# Changing an antibody against a helix-turn-helix regulator

The target is a bacterial helix-turn-helix transcriptional regulator: MKLAEYLKKHNLTHEEFAEKIQVSRPLVTRLLNKTRNPSAHLMKLIEDVTDGEVTMQDLFNPDSPSRLKSKQKKKTEKP

The starting Fv, numbered sequentially along its heavy (HC) and light (LC) chains: VH: EVQLVESGGGLVQPGGSLRLSCAASGFTFSSYSMHWVRQAPGKGLEWVGAIRLYDGYINYADSVKGRFTISADTSKNTAYLQMNSLRAEDTAVYYCARYNFLGGILSLDYWGQGTLVTVSS VL: DIQMTQSPSSLSASVGDRVTITCRASQVVSILFAWYQQKPGKAPKLLIYARTKLESGVPSRFSGSGSGTDFTLTISSLQPEDFATYYCQQSWSTPWTFGQGTKVEIK

Here is the predicted structure of the unmutated complex.
Amino acid sequence: MKLAEYLKKHNLTHEEFAEKIQVSRPLVTRLLNKTRNPSAHLMKLIEDVTDGEVTMQDLFNPDSPSRLKSKQKKKTEKP
Amino acid sequence: EVQLVESGGGLVQPGGSLRLSCAASGFTFSSYSMHWVRQAPGKGLEWVGAIRLYDGYINYADSVKGRFTISADTSKNTAYLQMNSLRAEDTAVYYCARYNFLGGILSLDYWGQGTLVTVSS
Amino acid sequence: DIQMTQSPSSLSASVGDRVTITCRASQVVSILFAWYQQKPGKAPKLLIYARTKLESGVPSRFSGSGSGTDFTLTISSLQPEDFATYYCQQSWSTPWTFGQGTKVEIK
Repeated sequence: MKLAEYLKKHNLTHEEFAEKIQVSRPLVTRLLNKTRNPSAHLMKLIEDVTDGEVTMQDLFNPDSPSRLKSKQKKKTEKP
Repeated sequence: EVQLVESGGGLVQPGGSLRLSCAASGFTFSSYSMHWVRQAPGKGLEWVGAIRLYDGYINYADSVKGRFTISADTSKNTAYLQMNSLRAEDTAVYYCARYNFLGGILSLDYWGQGTLVTVSS
Repeated sequence: DIQMTQSPSSLSASVGDRVTITCRASQVVSILFAWYQQKPGKAPKLLIYARTKLESGVPSRFSGSGSGTDFTLTISSLQPEDFATYYCQQSWSTPWTFGQGTKVEIK
């Protein structure tokens, strides 16, 4: 599922989730606003912390610019 | 081989200060988080605080905020715990531990041997 | 703060017995949950991470189970070297908290 859906499902604020993945709150906000592409390490960390509910594929489309949100990719690629 | 070695413990009077060191080797120090955990004699484990070495973020348990300061010197692969305004209830063995968030571990996977701090009138 | 409550506080068992230790969290902690073993005079040692995963070098007689708020450490066939105190721990939110410990004595 998308990160925004996960946070809503589990009733988590940006601050609460940032603590779980050991990053700053502004970084989580940028992930949700798609203003910054996450690193492969961060995507894997989020997948692990969410027990697979948010996949690396859910977090990033490698064919998309960070300004525009578009989902074209059908497959997950491992790092 | 991963190793963590605490030092700097000892006997101190209430209101006194001590600085603990945690010397790390066998891993890329700046890529991890270092945690301090203490254990009062005959008691359980209590988390004290941590430093994220990759971004410098520091967090403390409420029981030590304002009295303890966590820091690190990445050029020496060493984390520090500066303890001020010590109280009898701070008497404990102090451990440093590495937090590993790689490979799905997400836990304190290596611990030092601990150093004893005794706060006594 | 998330409280971690272990049961029992202590137990005695014979070599070869199945031992079960439970841990209850006051809130959901999901995958951010671990078990540690501490022998007298030694530092804690990671046994189980991510609820159920066995740390490298830990004997297969140890296993972790549970989800949400309720977690179990099982020793399938207790050995003399398993004399220790066991702690559960959550890393879901700060302050990170441990259970009060379960002391296992070999009869």

Every structure and binding outcome here is computed, not measured.

## LC Leu32 to Thr

Problem: How does a small polar residue fare here in CDR-L1?

Solution: The mutant ranks far worse. Leucine rests against target Lys20 and Val49, while threonine yields no reliable binding geometry, perhaps lacking the nonpolar reach.

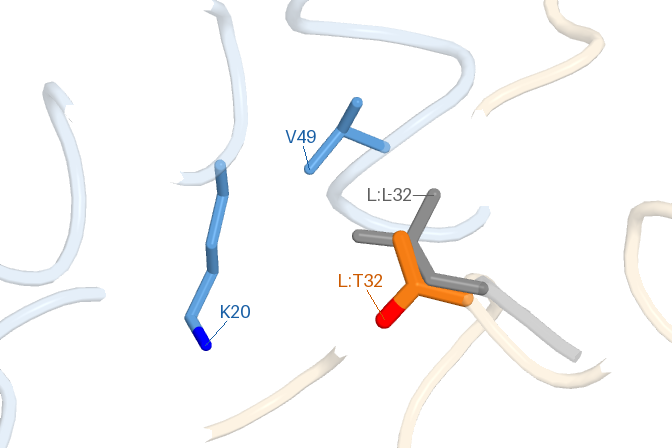
LC Leu32 to Thr near target Lys20 and Val49, with the old side chain gray, the new orange and target residues blue. Throughout, dashed lines are the polar contacts of just the one model drawn; the description keeps to bonds found in a majority of the models.

## HC Tyr54 to Asn, LC Ser30 to Lys, LC Trp92 to Glu

Problem: What follows from polar changes across CDR-H2, L1 and L3?

Solution: Binding is predicted to be much weaker, with no dependable placement. Originally, HC Tyr54 hydrogen-bonds to target Gln22's backbone, LC Ser30 grazes target Asp51, and LC Trp92 covers target Leu12 and Lys20. No single change can be blamed.

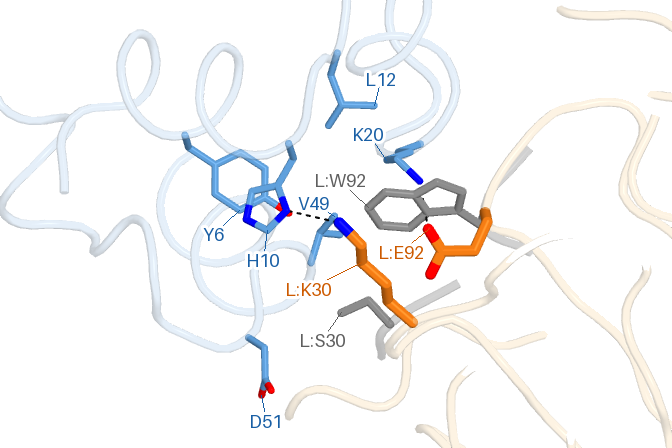
LC Trp92 to Glu and Ser30 to Lys near target Leu12, Lys20 and Asp51.

## HC Leu106 to Ser, LC Thr52 to Ser, LC Trp92 to Phe

Problem: What do smaller side chains do in CDR-H3, L2 and L3?

Solution: This mutant scores below the baseline, and its placement is uncertain. LC Thr52 has no steady contact, so suspicion falls on shrinking LC Trp92 or HC Leu106, which lies against target Asp48 and Val49.

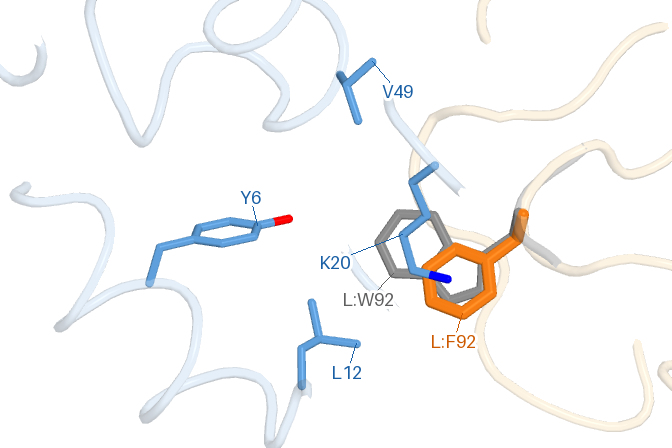
LC Trp92 to Phe, overlaid on the earlier pose, near target Leu12 and Lys20.

## HC Tyr99 to Gln, LC Leu32 to Ser, LC Ser93 to Thr

Problem: How do these CDR-H3, L1 and L3 changes combine?

Solution: They are predicted to be strongly deleterious, leaving no trustworthy pose. HC Tyr99 and LC Ser93 originally just brush target Gln22 and Lys20, so losing LC Leu32 again is a plausible cause.

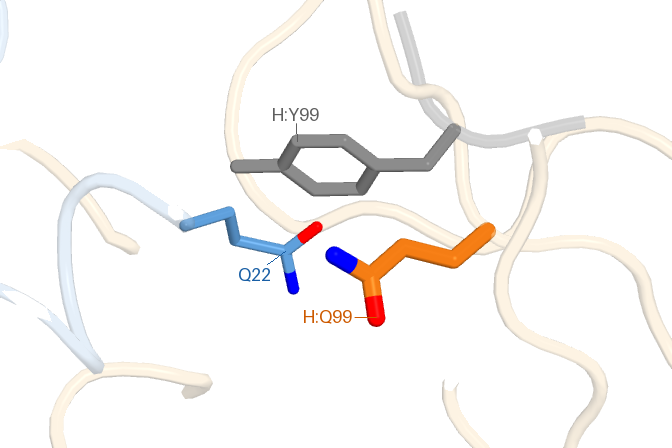
HC Tyr99 to Gln beside target Gln22.

## HC Arg52 to Lys, Tyr99 to Glu, Phe101 to Gly

Problem: What happens when CDR-H2 swaps cations and CDR-H3 sheds two rings?

Solution: The predicted effect is neutral. HC Lys52 trades arginine's packing on target Gln22 and Val23 for a salt bridge to Glu19. HC Glu99 hydrogen-bonds to target Gln22, while HC Gly101, like phenylalanine, makes only glancing contact. The binder shifts and loses hydrogen bonds from HC Tyr54 and LC Thr94, possibly cancelling the gains.

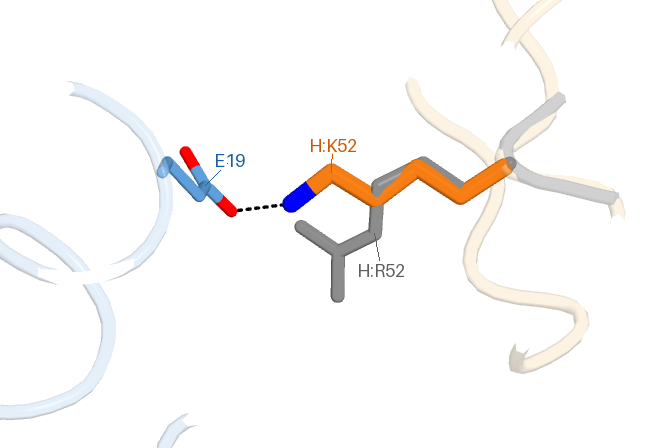
HC Arg52 to Lys near target Glu19, with the old binder overlaid on the new pose.

## HC Tyr54 to Ala

Problem: What does removing this CDR-H2 ring do?

Solution: It is predicted to stabilize the complex and becomes the baseline. The packing and hydrogen bond to target Gln22 disappear, but HC Phe101 settles on target Leu45 and LC Trp92 reaches target His10. The ring may have hindered a better fit elsewhere.

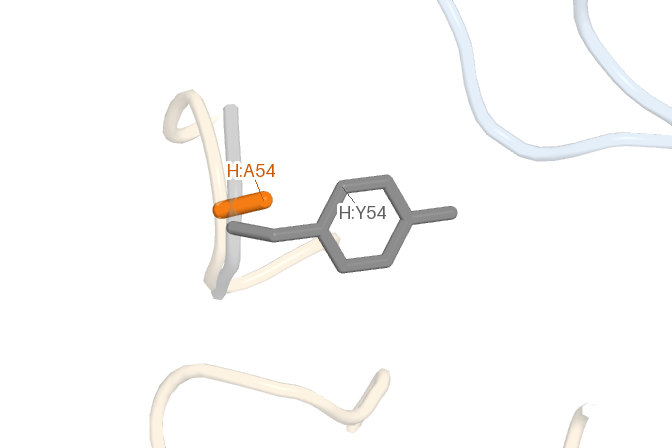
HC Tyr54 to Ala, with the old binder overlaid on the new pose and no target residue near enough to draw.

## HC Phe101 to Ile, LC Leu32 to Glu, LC Arg51 to Tyr

Problem: How does rearranging charge and shape in CDR-H3, L1 and L2 fare?

Solution: The mutant ranks worse. HC Ile101 keeps target Gln22 and Leu45 and adds Ile21, and LC Glu32 forms a salt bridge with target Lys20. However, LC Tyr51 gives up arginine's bridge to target Asp51, and the shifted binder loses packing on Asp48 and Val49.

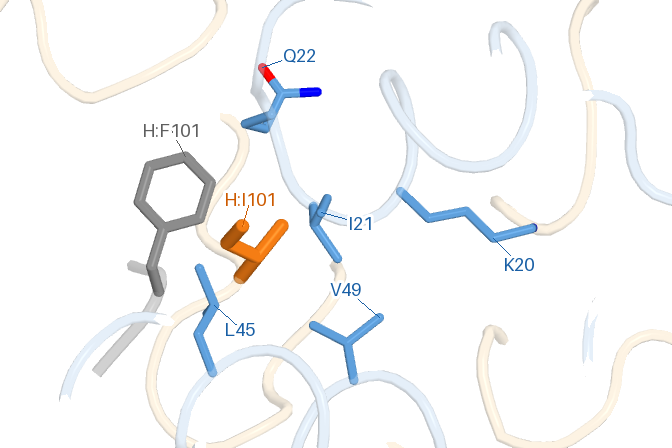
HC Phe101 to Ile near target Ile21, Gln22 and Leu45.

## HC Ser31 to Asp, LC Ser93 to Trp

Problem: What do an acid in CDR-H1 and a ring in CDR-L3 contribute?

Solution: The mutant scores level with the baseline. HC position 31 still has no steady contact. LC Trp93 reaches target Leu12, but contacts elsewhere with target His10, Glu19 and Lys20 are lost.

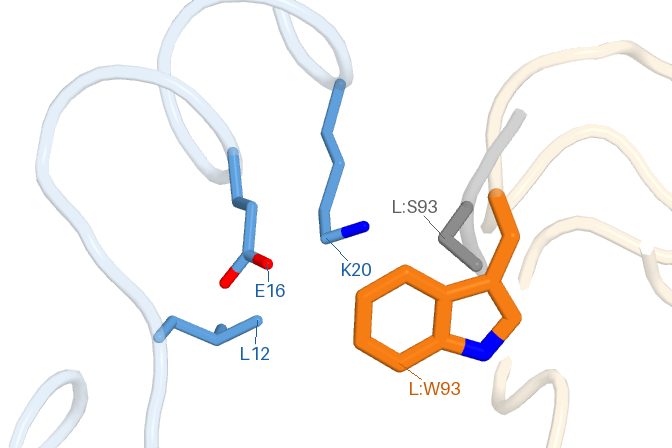
LC Ser93 to Trp near target Leu12, Glu16 and Lys20.

## HC Asn59 to His

Problem: How does histidine compare with asparagine in CDR-H2?

Solution: It is predicted to be neutral. Ring packing replaces a hydrogen bond to target Glu19, apparently an even exchange.

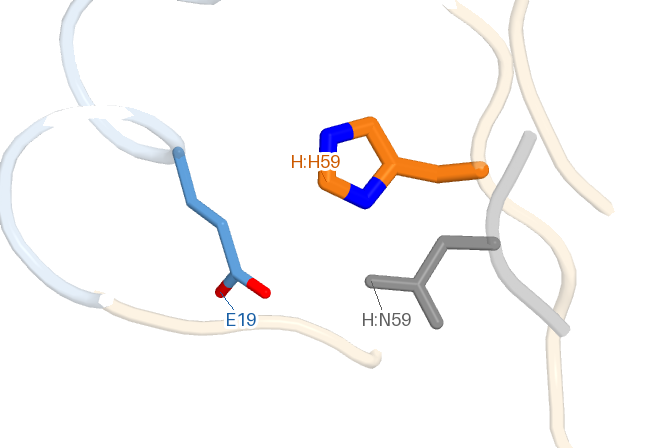
HC Asn59 to His beside target Glu19.

## LC Ile31 to Val

Problem: Does one carbon matter here in CDR-L1?

Solution: The ranking is essentially unchanged. The binder shifts, and the shorter valine keeps target Asp51 but loses Val49.

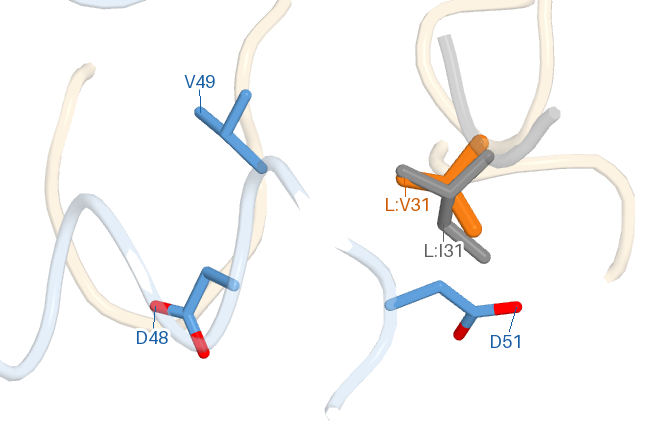
LC Ile31 to Val near target Asp48, Val49 and Asp51.

## HC Ser31 to Asp, HC Asn59 to His, LC Ile31 to Val

Problem: What happens when these three earlier changes meet?

Solution: The mutant is predicted to bind more tightly and becomes the baseline. HC His59 both packs against and hydrogen-bonds to target Glu19, and LC Val31 retains target Val49 and Asp51. HC Arg52 gains salt bridges to target Glu15 and Glu19, though LC Thr94 loses its hydrogen bond. HC Asp31 remains out of contact, and the credit belongs to the combination.

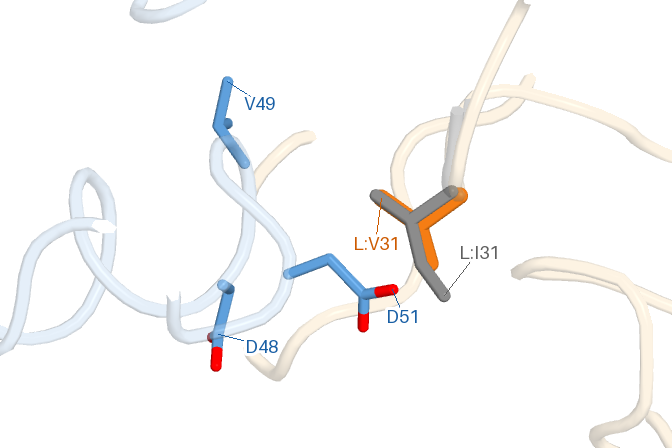
LC Ile31 to Val near target Asp48, Val49 and Asp51.

## HC Gly103 to Ala, Leu106 to Val

Problem: How does CDR-H3 respond to two conservative changes?

Solution: It ranks far worse. HC Ala103 loses glycine's faint contact with target Asp48, HC Val106 hardly reaches target Val49, and the binder moves. The loop may need glycine's flexibility, leucine's length, or both.

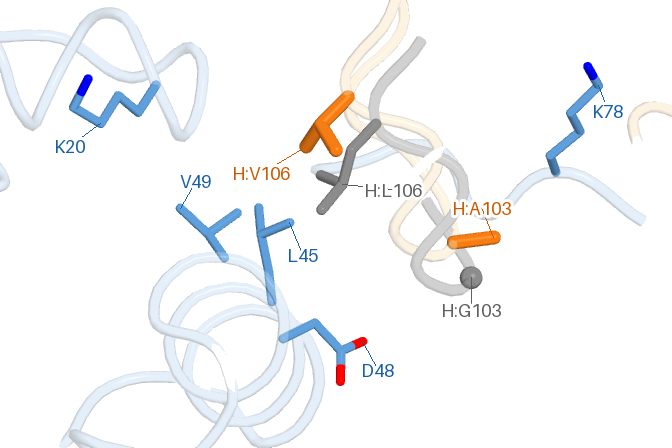
HC Gly103 to Ala and Leu106 to Val near target Asp48 and Val49.

## HC Tyr99 to Ser, Phe101 to Leu, Leu106 to Thr

Problem: What comes of trimming three CDR-H3 side chains?

Solution: Predicted binding is much weaker. As the binder shifts, HC Ser99 loosens tyrosine's hold on target Gln22, HC Leu101 loses target Leu45, and HC Thr106 leaves target Val49. New LC contacts with Val49 apparently cannot compensate.

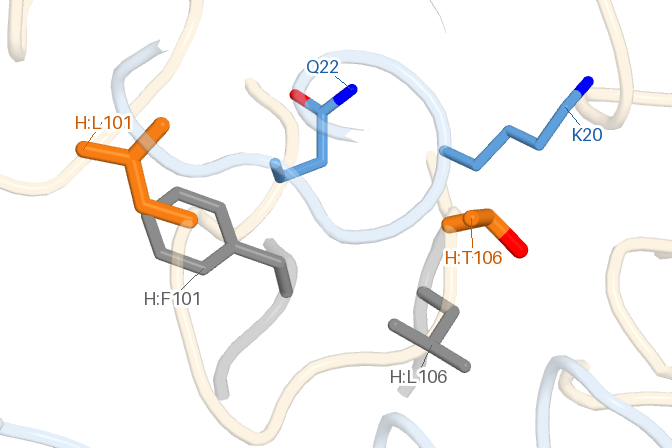
HC Phe101 to Leu and Leu106 to Thr near target Lys20 and Gln22, with the old binder overlaid on the new pose.

## HC Ser33 to Leu, Gly104 to Tyr

Problem: What does added bulk do in CDR-H1 and H3?

Solution: It is predicted to destabilize the complex. HC Leu33 replaces a hydrogen bond to target Gln22 with packing. HC Tyr104 exchanges a backbone hydrogen bond to target Asp48 for contacts with His41, Lys44 and Leu45. The binder moves and HC Arg52 loses both salt bridges, which may outweigh the new packing.

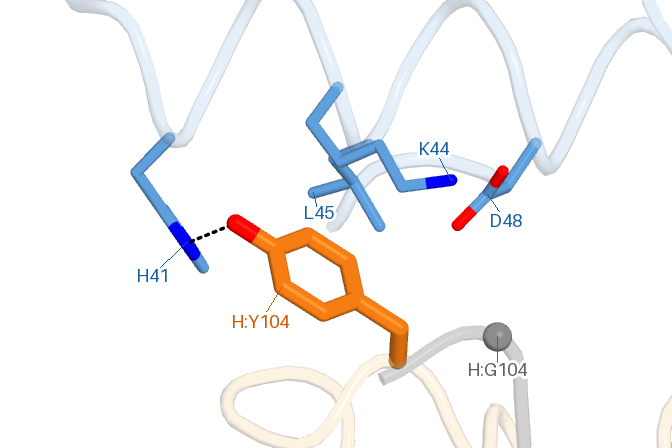
HC Gly104 to Tyr near target His41, Lys44, Leu45 and Asp48.

## LC Ser93 to Trp

Problem: How does this CDR-L3 tryptophan fare alone?

Solution: It scores below the baseline. It again reaches target Leu12, but the pose changes and HC Arg52 parts from target Glu15 and Glu19.

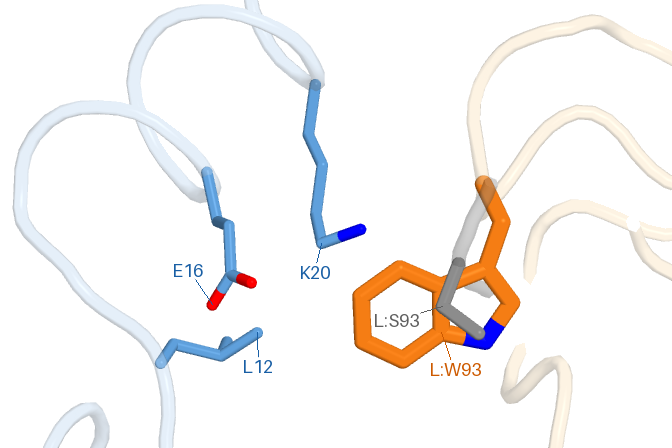
LC Ser93 to Trp near target Leu12, Glu16 and Lys20.

## HC Gly104 to Pro, LC Ser93 to Glu

Problem: What do proline in CDR-H3 and an acid in CDR-L3 bring?

Solution: They are predicted to be deleterious. Proline has no backbone NH, and the hydrogen bond to target Asp48 vanishes. LC Glu93, like serine, merely grazes target Lys20. The binder shifts, breaking HC Arg52's bridge to target Glu15.

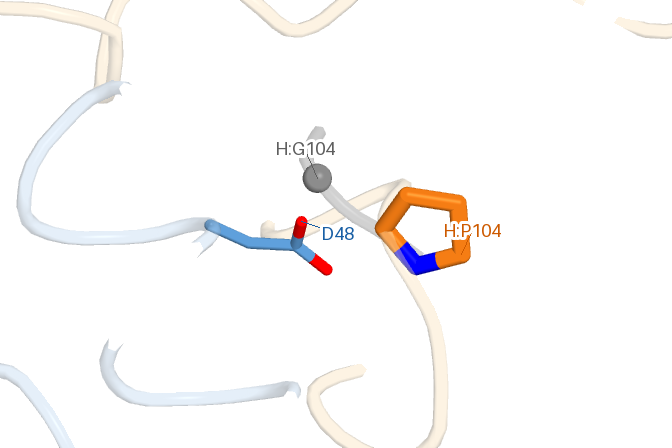
HC Gly104 to Pro beside target Asp48.

## HC Ser107 to Gly, LC Ser93 to Trp

Problem: What happens when the tryptophan accompanies a CDR-H3 glycine?

Solution: The pair is predicted to be beneficial and is carried forward. LC Trp93 meets target Leu12 while HC Arg52 keeps both bridges. HC Leu102 gains target His41, and LC Trp92 gains target Val49 as HC Leu106 releases it. Since tryptophan alone ranks worse, HC Gly107 makes the difference. It has no steady contact, so it may act through loop flexibility.

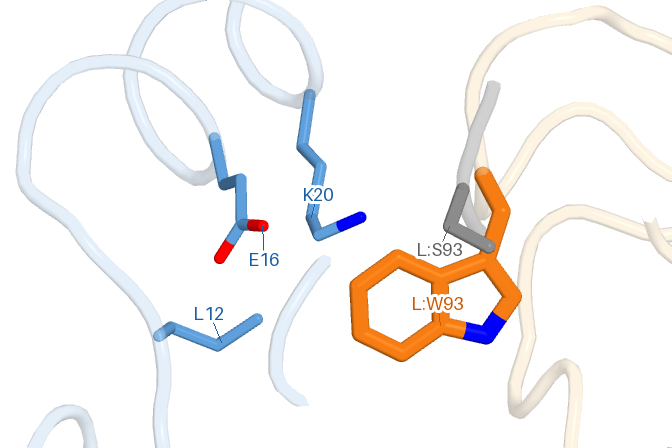
LC Ser93 to Trp near target Leu12, Glu16 and Lys20.

## What the target wants

The best design ranks far above the start, with a confidently modelled interface. It carries HC Asp31, Ala54, His59 and Gly107, and LC Val31 and Trp93: VH: EVQLVESGGGLVQPGGSLRLSCAASGFTFSDYSMHWVRQAPGKGLEWVGAIRLADGYIHYADSVKGRFTISADTSKNTAYLQMNSLRAEDTAVYYCARYNFLGGILGLDYWGQGTLVTVSS VL: DIQMTQSPSSLSASVGDRVTITCRASQVVSVLFAWYQQKPGKAPKLLIYARTKLESGVPSRFSGSGSGTDFTLTISSLQPEDFATYYCQQSWWTPWTFGQGTKVEIK

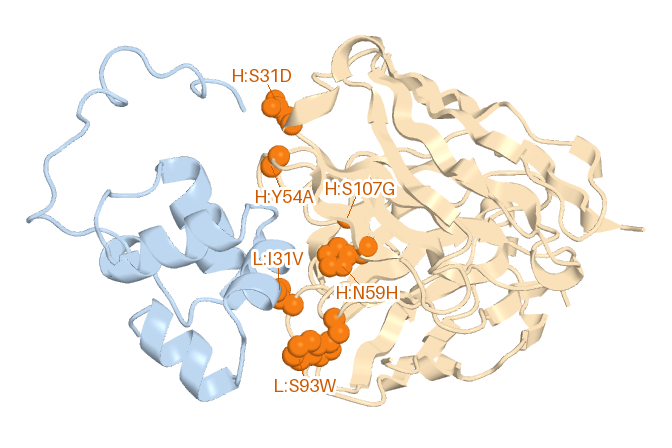
The final complex, with the target pale blue, the binder pale orange and changed side chains as orange spheres.

The predictions favor positive charge at HC Arg52, facing target Glu15 and Glu19, and at LC Arg51, facing target Asp51. Hydrogen bonders suit HC His59, at target Glu19, and HC Ser33, at target Gln22. Aromatic HC Tyr99 and Phe101 cover target Gln22 and Leu45, while nonpolar LC Val31, Leu32, Trp92 and Trp93 cover target Leu12, Lys20 and Val49.

They also favor alanine over tyrosine at HC 54 and keeping the CDR-H3 glycines. They disfavor polar residues at LC 32, LC Trp93 without HC Gly107, and extra packing that costs HC Arg52 its salt bridges. Shortening HC Leu106 or replacing LC Trp92 also looks risky, though neither is tested alone.